A single methionine sits among the leucines, glycines and polar side chains of a mostly helical site on an Hpt domain-containing protein from Bacillales. That site is the target of a 124-residue nanobody. All structures here are modelled, so every effect on binding is a prediction rather than a measurement.

Target: MKNNQHLIDEETVASIKALDEDGEGLFAGLIGMFKTDTPPRLEALRLALDSSDSASIAGIAHSLKSGSLSIGAGYFASLCASIEQQARRGDLTSSRSLDSLLASVFTDTCRALEQRME

Starting nanobody: QVQLVESGGGLVQPGGSLRLSCAASGFPLRLFPTGWFRQDPGKEREFVAALSPLGGKTAYADSVKGRFTISRDNAKNTLYLQMNNPKPEDTAVYYCARGDNIFNVGDIDDYYYWGQGTQVTVSS

The predicted pose of the binder on its target:
């Protein structure tokens, strides 16, 4: 079993479960949307990096960061935040380096979130 | 695709009432923060009202508290703003929006998906 404590903001996950007083599947629903919405945005980010479109890179990274924080994917969100900041100041070399990690971190993050659905 | 389409705007007399609707598609309204914002010509867009996921929290701008009510119909995936006792200063284009920050529903910087807006004019 992988140690995934660094991937997940446990306080955020607990807060999501607390919002769902009637057991209506809020956390599970948010995980599903995260899993569905993130891959197309990662592809869009890669394409924006390939075209050196700093404004698109920053916007897509910002969107990824925001959605990730809301579900407790703190580490994935921190990578997206760094890409956003680097793109806004024109540092696309650093942005490309961090982008190379996103797919594997996303996969591990989804696994870690799913383990917390109990 | 996330889409938000406002309707129900128009001319209303002070002291009357008007209900705005926002039809959402591409996501279930119940799972995300959603809200209403408004913009006067020449001014910045400002917060009016928001509803947390599952309806656990509501937030209102001080200028509309007690007069406007935000609500949601989950079966129709539609957000509403009931505007009672409107004043001339409520004249604006009203926008429906979805945010991604489920813990802070009142911060405009956390809203990334917007409708095209609907005009509300309160006669003076």
């Amino acid at each position: 079993m992988k140690n995934n404590q660094h991937l997940i903001d446990e306080e955020t996950v607990a807060s999501i479960k607390a919002l769902d007083e009637d057991g209506e599947g809020l956390f599970a629903g948010l995980i599903g949307m995260f899993k569905t919405d993130t891959p197309p945005r990662l592809e869009a980010l890669r394409l924006a990096l390939d075209s050196s479109d700093s404004a698109s890179i920053a916007g897509i990274a910002h969107s990824l960061k925001s959605g990730s924080l809301s579900i407790g994917a703190g580490y994935f969100a921190s990578l997206c935040a760094s890409i956003e900041q680097q793109a806004r100041r024109g540092d696309l070399t650093s942005s490309r380096s961090l982008d190379s990690l996103l797919a594997s971190v996303f996969t591990d993050t989804c696994r870690a979130l799913e383990q917390r659905m109990e | 695709q996330v889409q938000l389409v406002e309707s129900g705007g128009g001319l209303v007399q002070p002291g009357g009432s008007l209900r705005l609707s926002c039809a959402a598609s591409g996501f279930p309204l119940r799972l995300f923060p959603t809200g209403w914002f408004r913009q006067d010509p020449g001014k910045e867009r400002e917060f009016v009202a928001a509803l947390s996921p599952l309806g656990g929290k509501t937030a209102y701008a001080d200028s509309v508290k007690g007069r406007f009510t935000i609500s949601r119909d989950n079966a129709k995936n539609t957000l509403y703003l009931q505007m009672n006792n409107p004043k001339p200063e409520d004249t604006a284009v009203y926008y429906c929006a979805r945010g991604d920050n489920i813990f802070n529903v009142g911060d405009i910087d956390d809203y990334y998906y917007w409708g095209q807006g609907t005009q509300v004019t309160v006669s003076s």

Numbering runs sequentially along each chain, not by an antibody scheme. Each step changes the parent, the best nanobody so far.

## Step 1: L54K and F103A

Binder L54 in CDR2 rests against target D20 and L26, and F103 in CDR3 against target T12 and S15. What do L54K and F103A do?

Prediction: The modelled interaction gets much weaker, with no reliable binding pose. Lost hydrophobic contact at either position could be responsible.

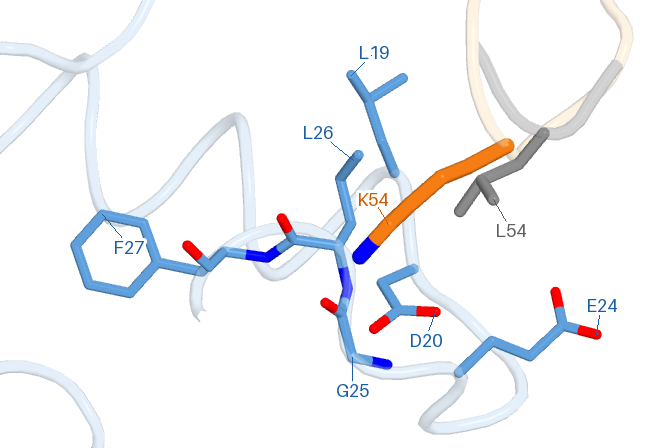
L54K overlaid on the parent's pose, with the old side chain gray, the new one orange, and target residues including D20 and L26 blue. In every panel, a dashed line is a polar contact in that particular model; the text counts only contacts that most of the models share.

## Step 2: D100Q

In CDR3, D100 touches target S66 and G67, and its backbone hydrogen-bonds to target S70. How does the longer, neutral side chain of D100Q fare?

Prediction: Predicted binding is stronger, and D100Q is carried forward. Glutamine reaches target M33 and hydrogen-bonds to target R41, S66 and the S63 backbone. That network probably helps in this parent.

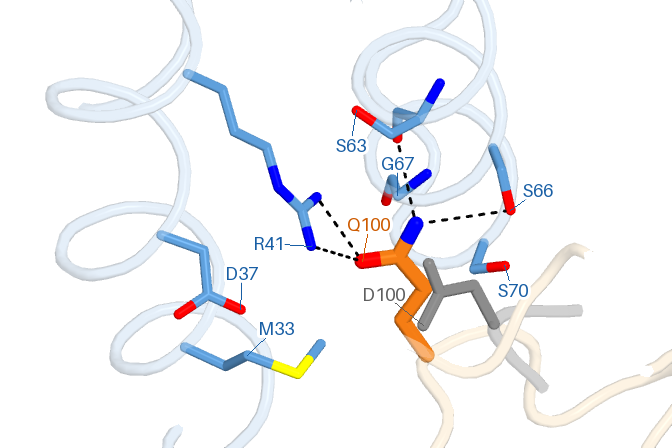
D100Q with target M33, R41, S63 and S66.

## Step 3: F32L, R98F, F103L and D110S

Binder F32 contacts target L30 and M33, while R98 touches target M33 and forms a salt bridge with D37. Binder F103 meets target T12, S15 and S70, and D110 hydrogen-bonds to target S66. What follows from F32L, R98F, F103L and D110S?

Prediction: Modelled binding is much weaker, and no dependable pose emerges. Losing the salt bridge or either ring might explain it, but the changes cannot be separated.

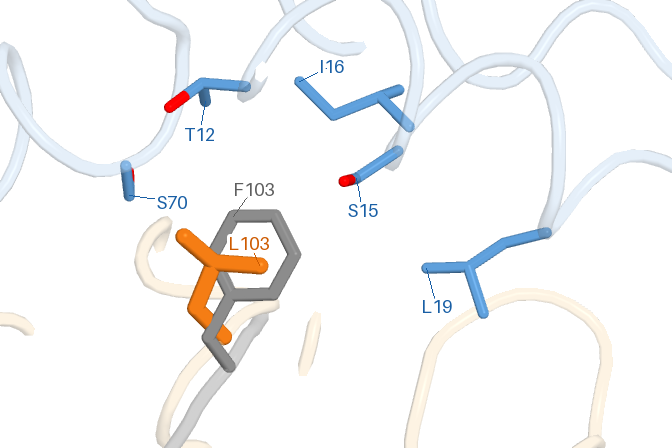
F103L with target T12, S15 and S70.

## Step 4: F103M

What happens when F103M puts a flexible chain in place of the ring lying against target T12, S15 and S70?

Prediction: The modelled interaction gets weaker. Methionine only grazes target S15, and binder Q100 loses its bond to target S66. A flat ring probably covers this surface better.

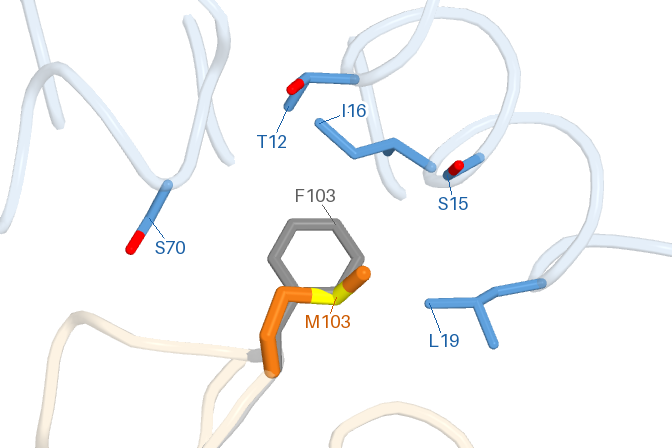
F103M with target T12, S15 and S70.

## Step 5: L54G and Q100D

Binder L54 now touches target D20, E24 and L26, while Q100 bonds to target R41, S63, S66 and S70. What comes of L54G with Q100D?

Prediction: Predicted binding is much weaker, with no trustworthy pose. Glycine removes a hydrophobic side chain and may loosen CDR2, though the aspartate could contribute too.

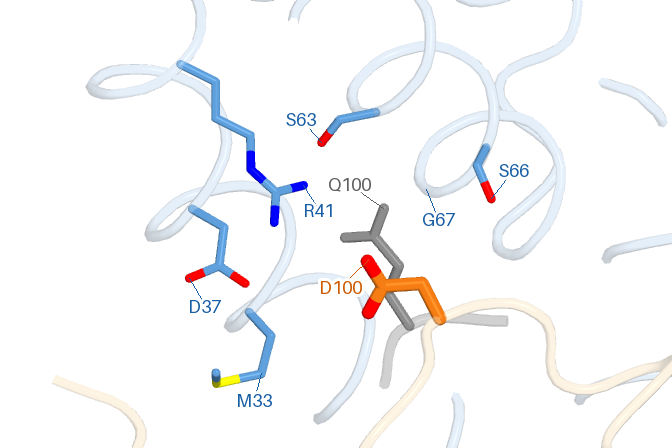
Q100D with target D37, R41 and S66.

## Step 6: N101S

Binder N101 only brushes target S66 and S70. Does shortening it with N101S matter?

Prediction: Modelled binding weakens. Serine still skims target S70, but binder F32, R98 and Q100 lose contacts with target L30, M33 and S66, respectively. Asparagine may support the shape of CDR3.

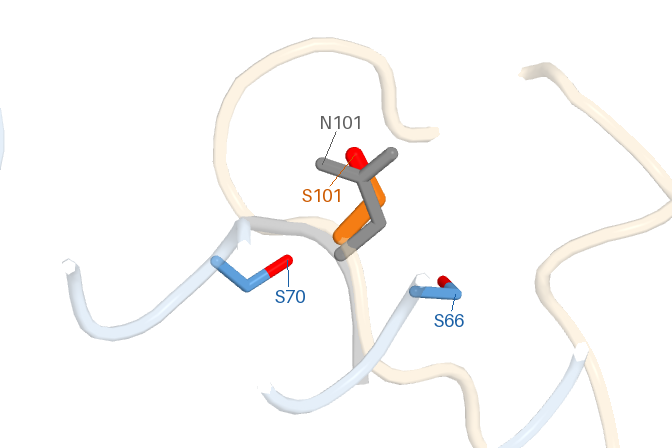
N101S with target S66 and S70.

## Step 7: F103Y

F103Y adds a hydroxyl to the ring beside target T12, S15 and S70. How does the interface respond?

Prediction: The computed interaction gets weaker. Tyrosine retains only the contact with target S70, and binder R30 loses its salt bridge to target E24. The hydroxyl may shift the ring, so aromatic character alone seems insufficient.

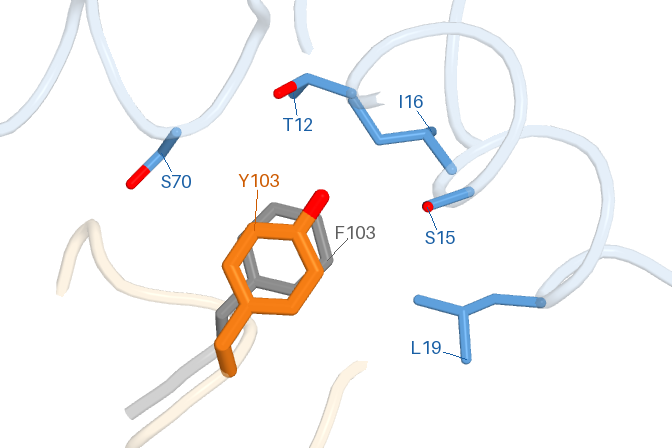
F103Y with target T12, S15 and S70.

## Step 8: L29I, L54G, Q100D and N104D

Binder L29 and N104 have no consistent target contacts, whereas L54 lies against target L26 and Q100 bonds to target R41 and nearby serines. What do L29I, L54G, Q100D and N104D do together?

Prediction: Predicted binding is weaker. Binder G54 makes no stable contact, and neighboring P53 leaves target L26. D100 forms a salt bridge with target R41 but sits near the target's negative D37. Lost CDR2 packing is one plausible cause.

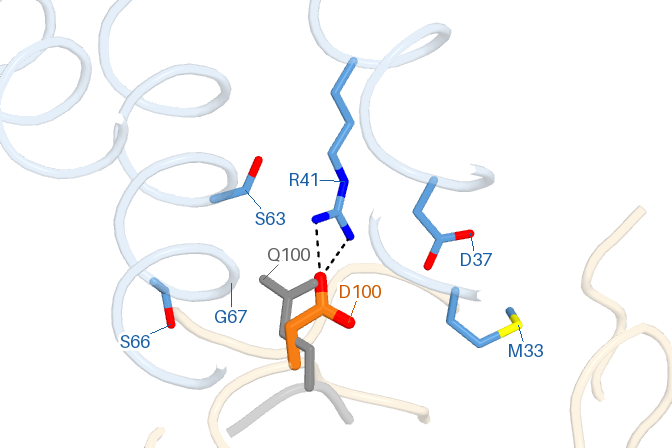
Q100D with target M33, D37 and R41.

## Step 9: P53V and L54H

Binder P53 and L54 both lean on target L26, and L54 also meets target D20 and E24. Where do P53V and L54H lead?

Prediction: The modelled interaction gets much weaker, leaving the pose uncertain. CDR2 may need proline's rigidity, leucine's nonpolar surface, or both.

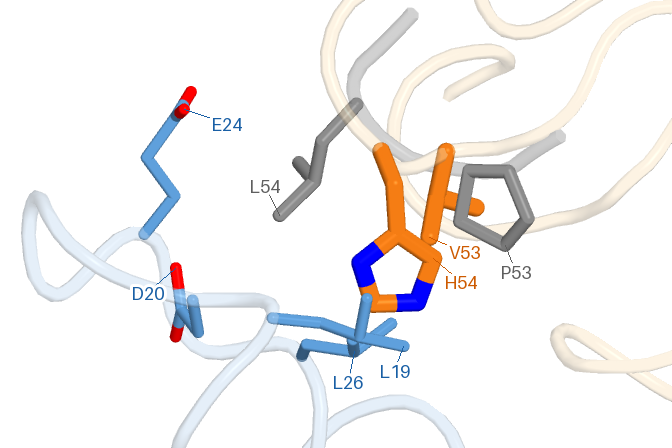
P53V and L54H overlaid on the parent's pose, with target D20, E24 and L26.

## Step 10: F32A and D109H

In CDR1, F32 contacts target L30 and M33, while D109 in CDR3 grazes target H62. What is the effect of F32A with D109H?

Prediction: The modelled interaction gets stronger, and both changes join the parent. A32 still touches target M33, and H109 only skims target H62. Binder F27, I102 and Y112 gain contacts with target M33, L19 and S66, respectively, although Q100 loses its S66 bond. The smaller alanine may let the loops settle differently, but neither change is tested alone.

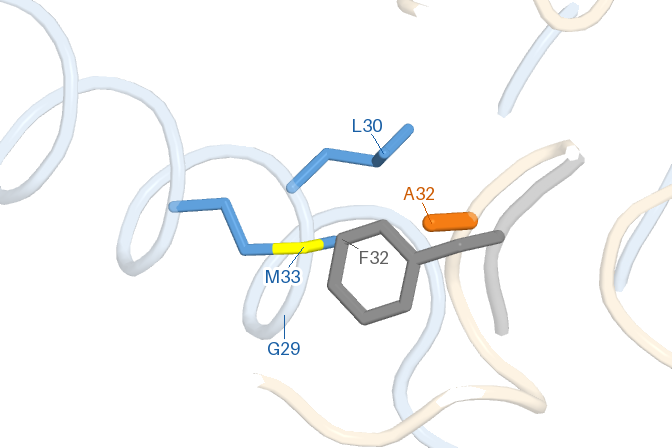
F32A with target G29, L30 and M33.

## Step 11: L31A

Binder L31 sits against target L26. What does trimming it with L31A do?

Prediction: Predicted binding is much weaker. Alanine touches target G29 instead, and binder F27 loses target M33. Position 31 probably needs enough hydrophobic bulk to reach the target leucine.

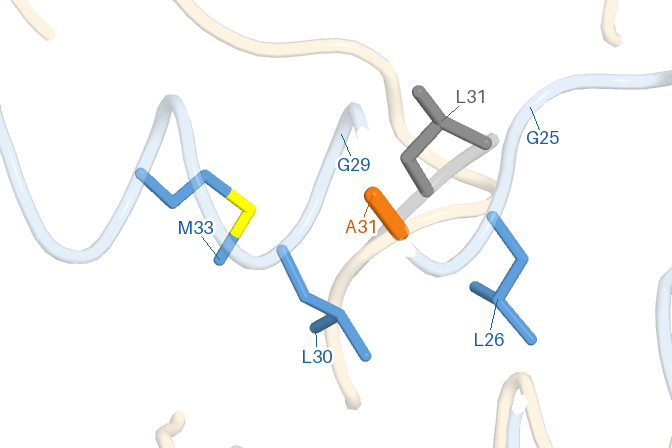
L31A with target L26, G29 and M33.

## Step 12: L31K and I102L

Binder L31 contacts target L26, and I102 contacts target L19 and L30. How do L31K and I102L compare?

Prediction: Modelled binding is far weaker. Lysine makes only glancing contacts, while L102 meets target I16 and L30. A charge on a largely nonpolar patch is a likely cost, though I102L may share the blame.

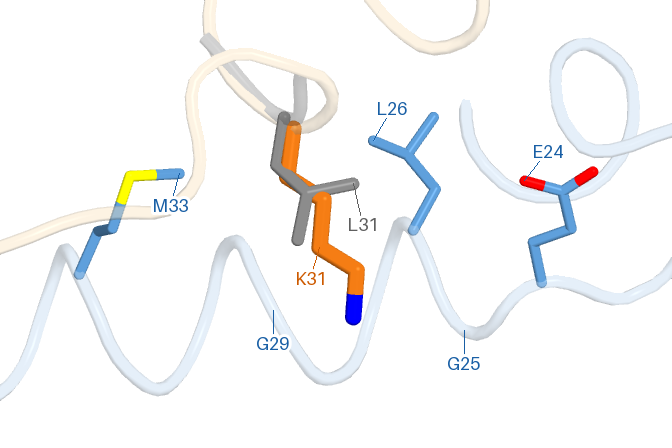
L31K with target E24, L26 and M33.

## Step 13: Q100D

Binder Q100 now touches target G67 and bonds to target R41, S63 and S70. What does Q100D do alone?

Prediction: Predicted binding is about the same, so the parent stays. Aspartate's salt bridge to target R41 may offset repulsion from target D37. Glutamine also lacks its earlier bond to target S66 in this parent, which could explain why its advantage from step 2 disappears.

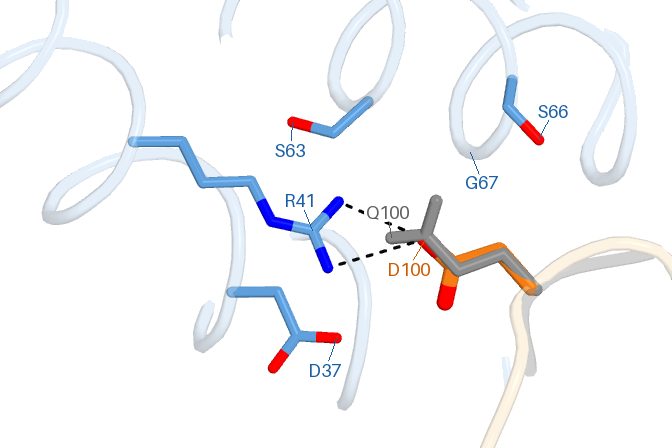
Q100D with target D37, R41 and G67.

## Step 14: A32W and Y112H

Binder A32 touches target M33, while Y112 hydrogen-bonds to target H62 and lies along target S63 and S66. What happens with A32W and Y112H?

Prediction: The computed interaction gets much weaker, without a credible pose. Tryptophan may crowd the target helix, but its effect cannot be separated from the histidine's.

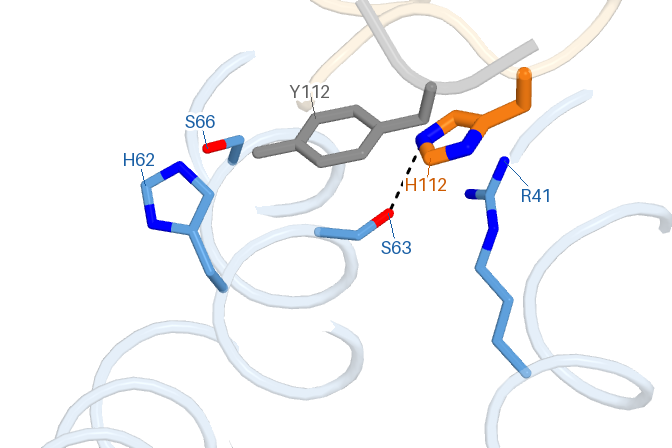
Y112H with target H62, S63 and S66.

## Step 15: N101K

Binder N101 lightly touches target S70. What does the longer, charged side chain of N101K bring?

Prediction: Predicted binding is weaker. Lysine makes the same faint contact, and binder I102 loses target L19. As with serine, direct contacts explain little, suggesting an effect on loop shape.

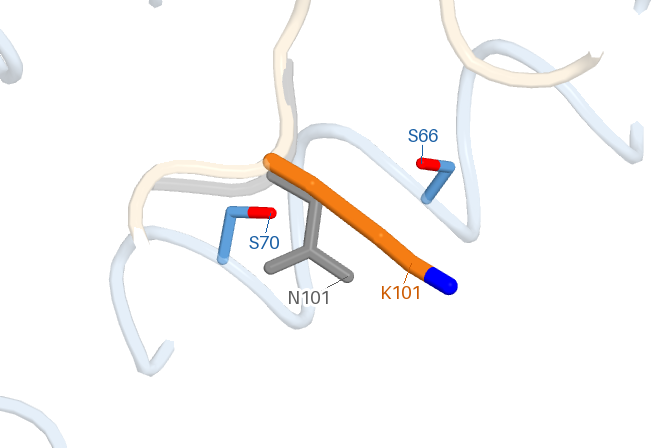
N101K with target S66 and S70.

## Step 16: L31F, K57R, Q100D and Y112A

Binder L31 meets target L26, and K57 has no consistent contact. Q100 bonds to target R41, S63 and S70, while Y112 covers target H62, S63 and S66. What results from L31F, K57R, Q100D and Y112A?

Prediction: The modelled interaction gets stronger, and all four changes are kept. F31 spans target G25, L26 and G29, D100 pairs with target R41, and binder I102 and F103 gain contacts with target S70. R57 and A112 only brush the target. Glycines leave a helix surface open to a ring, making F31 a plausible but unproven contributor.

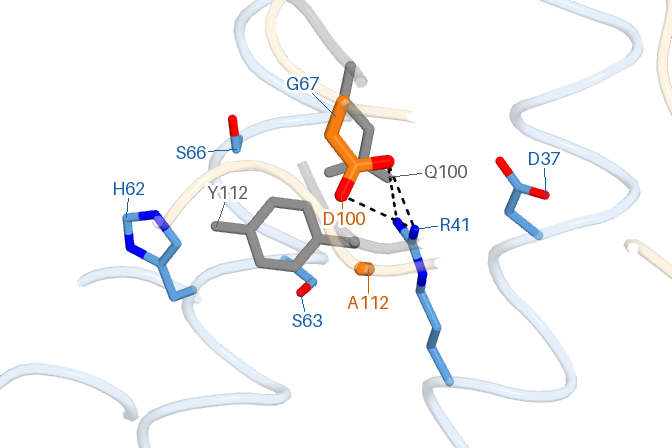
Q100D and Y112A with target D37, R41, H62 and S66.

## What this target wants

The best design comes from step 16, with predicted binding much stronger than at the start. It carries L31F, F32A, K57R, D109H and Y112A, with position 100 back to aspartate.

Final nanobody: QVQLVESGGGLVQPGGSLRLSCAASGFPLRFAPTGWFRQDPGKEREFVAALSPLGGRTAYADSVKGRFTISRDNAKNTLYLQMNNPKPEDTAVYYCARGDNIFNVGDIHDYAYWGQGTQVTVSS

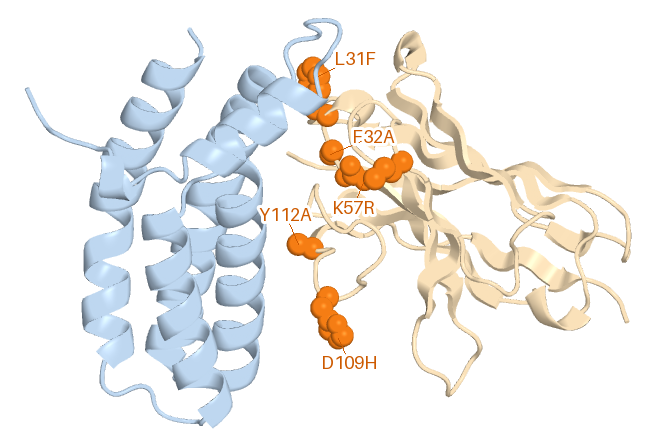
The final complex, with the target pale blue, the binder pale orange, and side chains that differ from the start as orange spheres.

The predictions favor hydrophobic cover around target L26, from a large nonpolar side chain at binder position 31 and leucine at 54. In the best design, a small A32 shares target M33 with binder F27. In CDR3, I102 meets target L30 and S70, while phenylalanine at 103 suits target T12 and S70 better than methionine or tyrosine does.

On the polar side, the favored design pairs binder R98 and Y113 with target D37, and binder D110 with target H62 and S66. Position 100 can engage target R41 as glutamine or aspartate, with any preference depending on the surrounding residues.

The predictions argue against shrinking binder position 31 or replacing N101 with serine or lysine. Lysine at 31, tryptophan at 32, and glycine or polar residues at 54 also look unfavorable, though each appears only alongside other changes.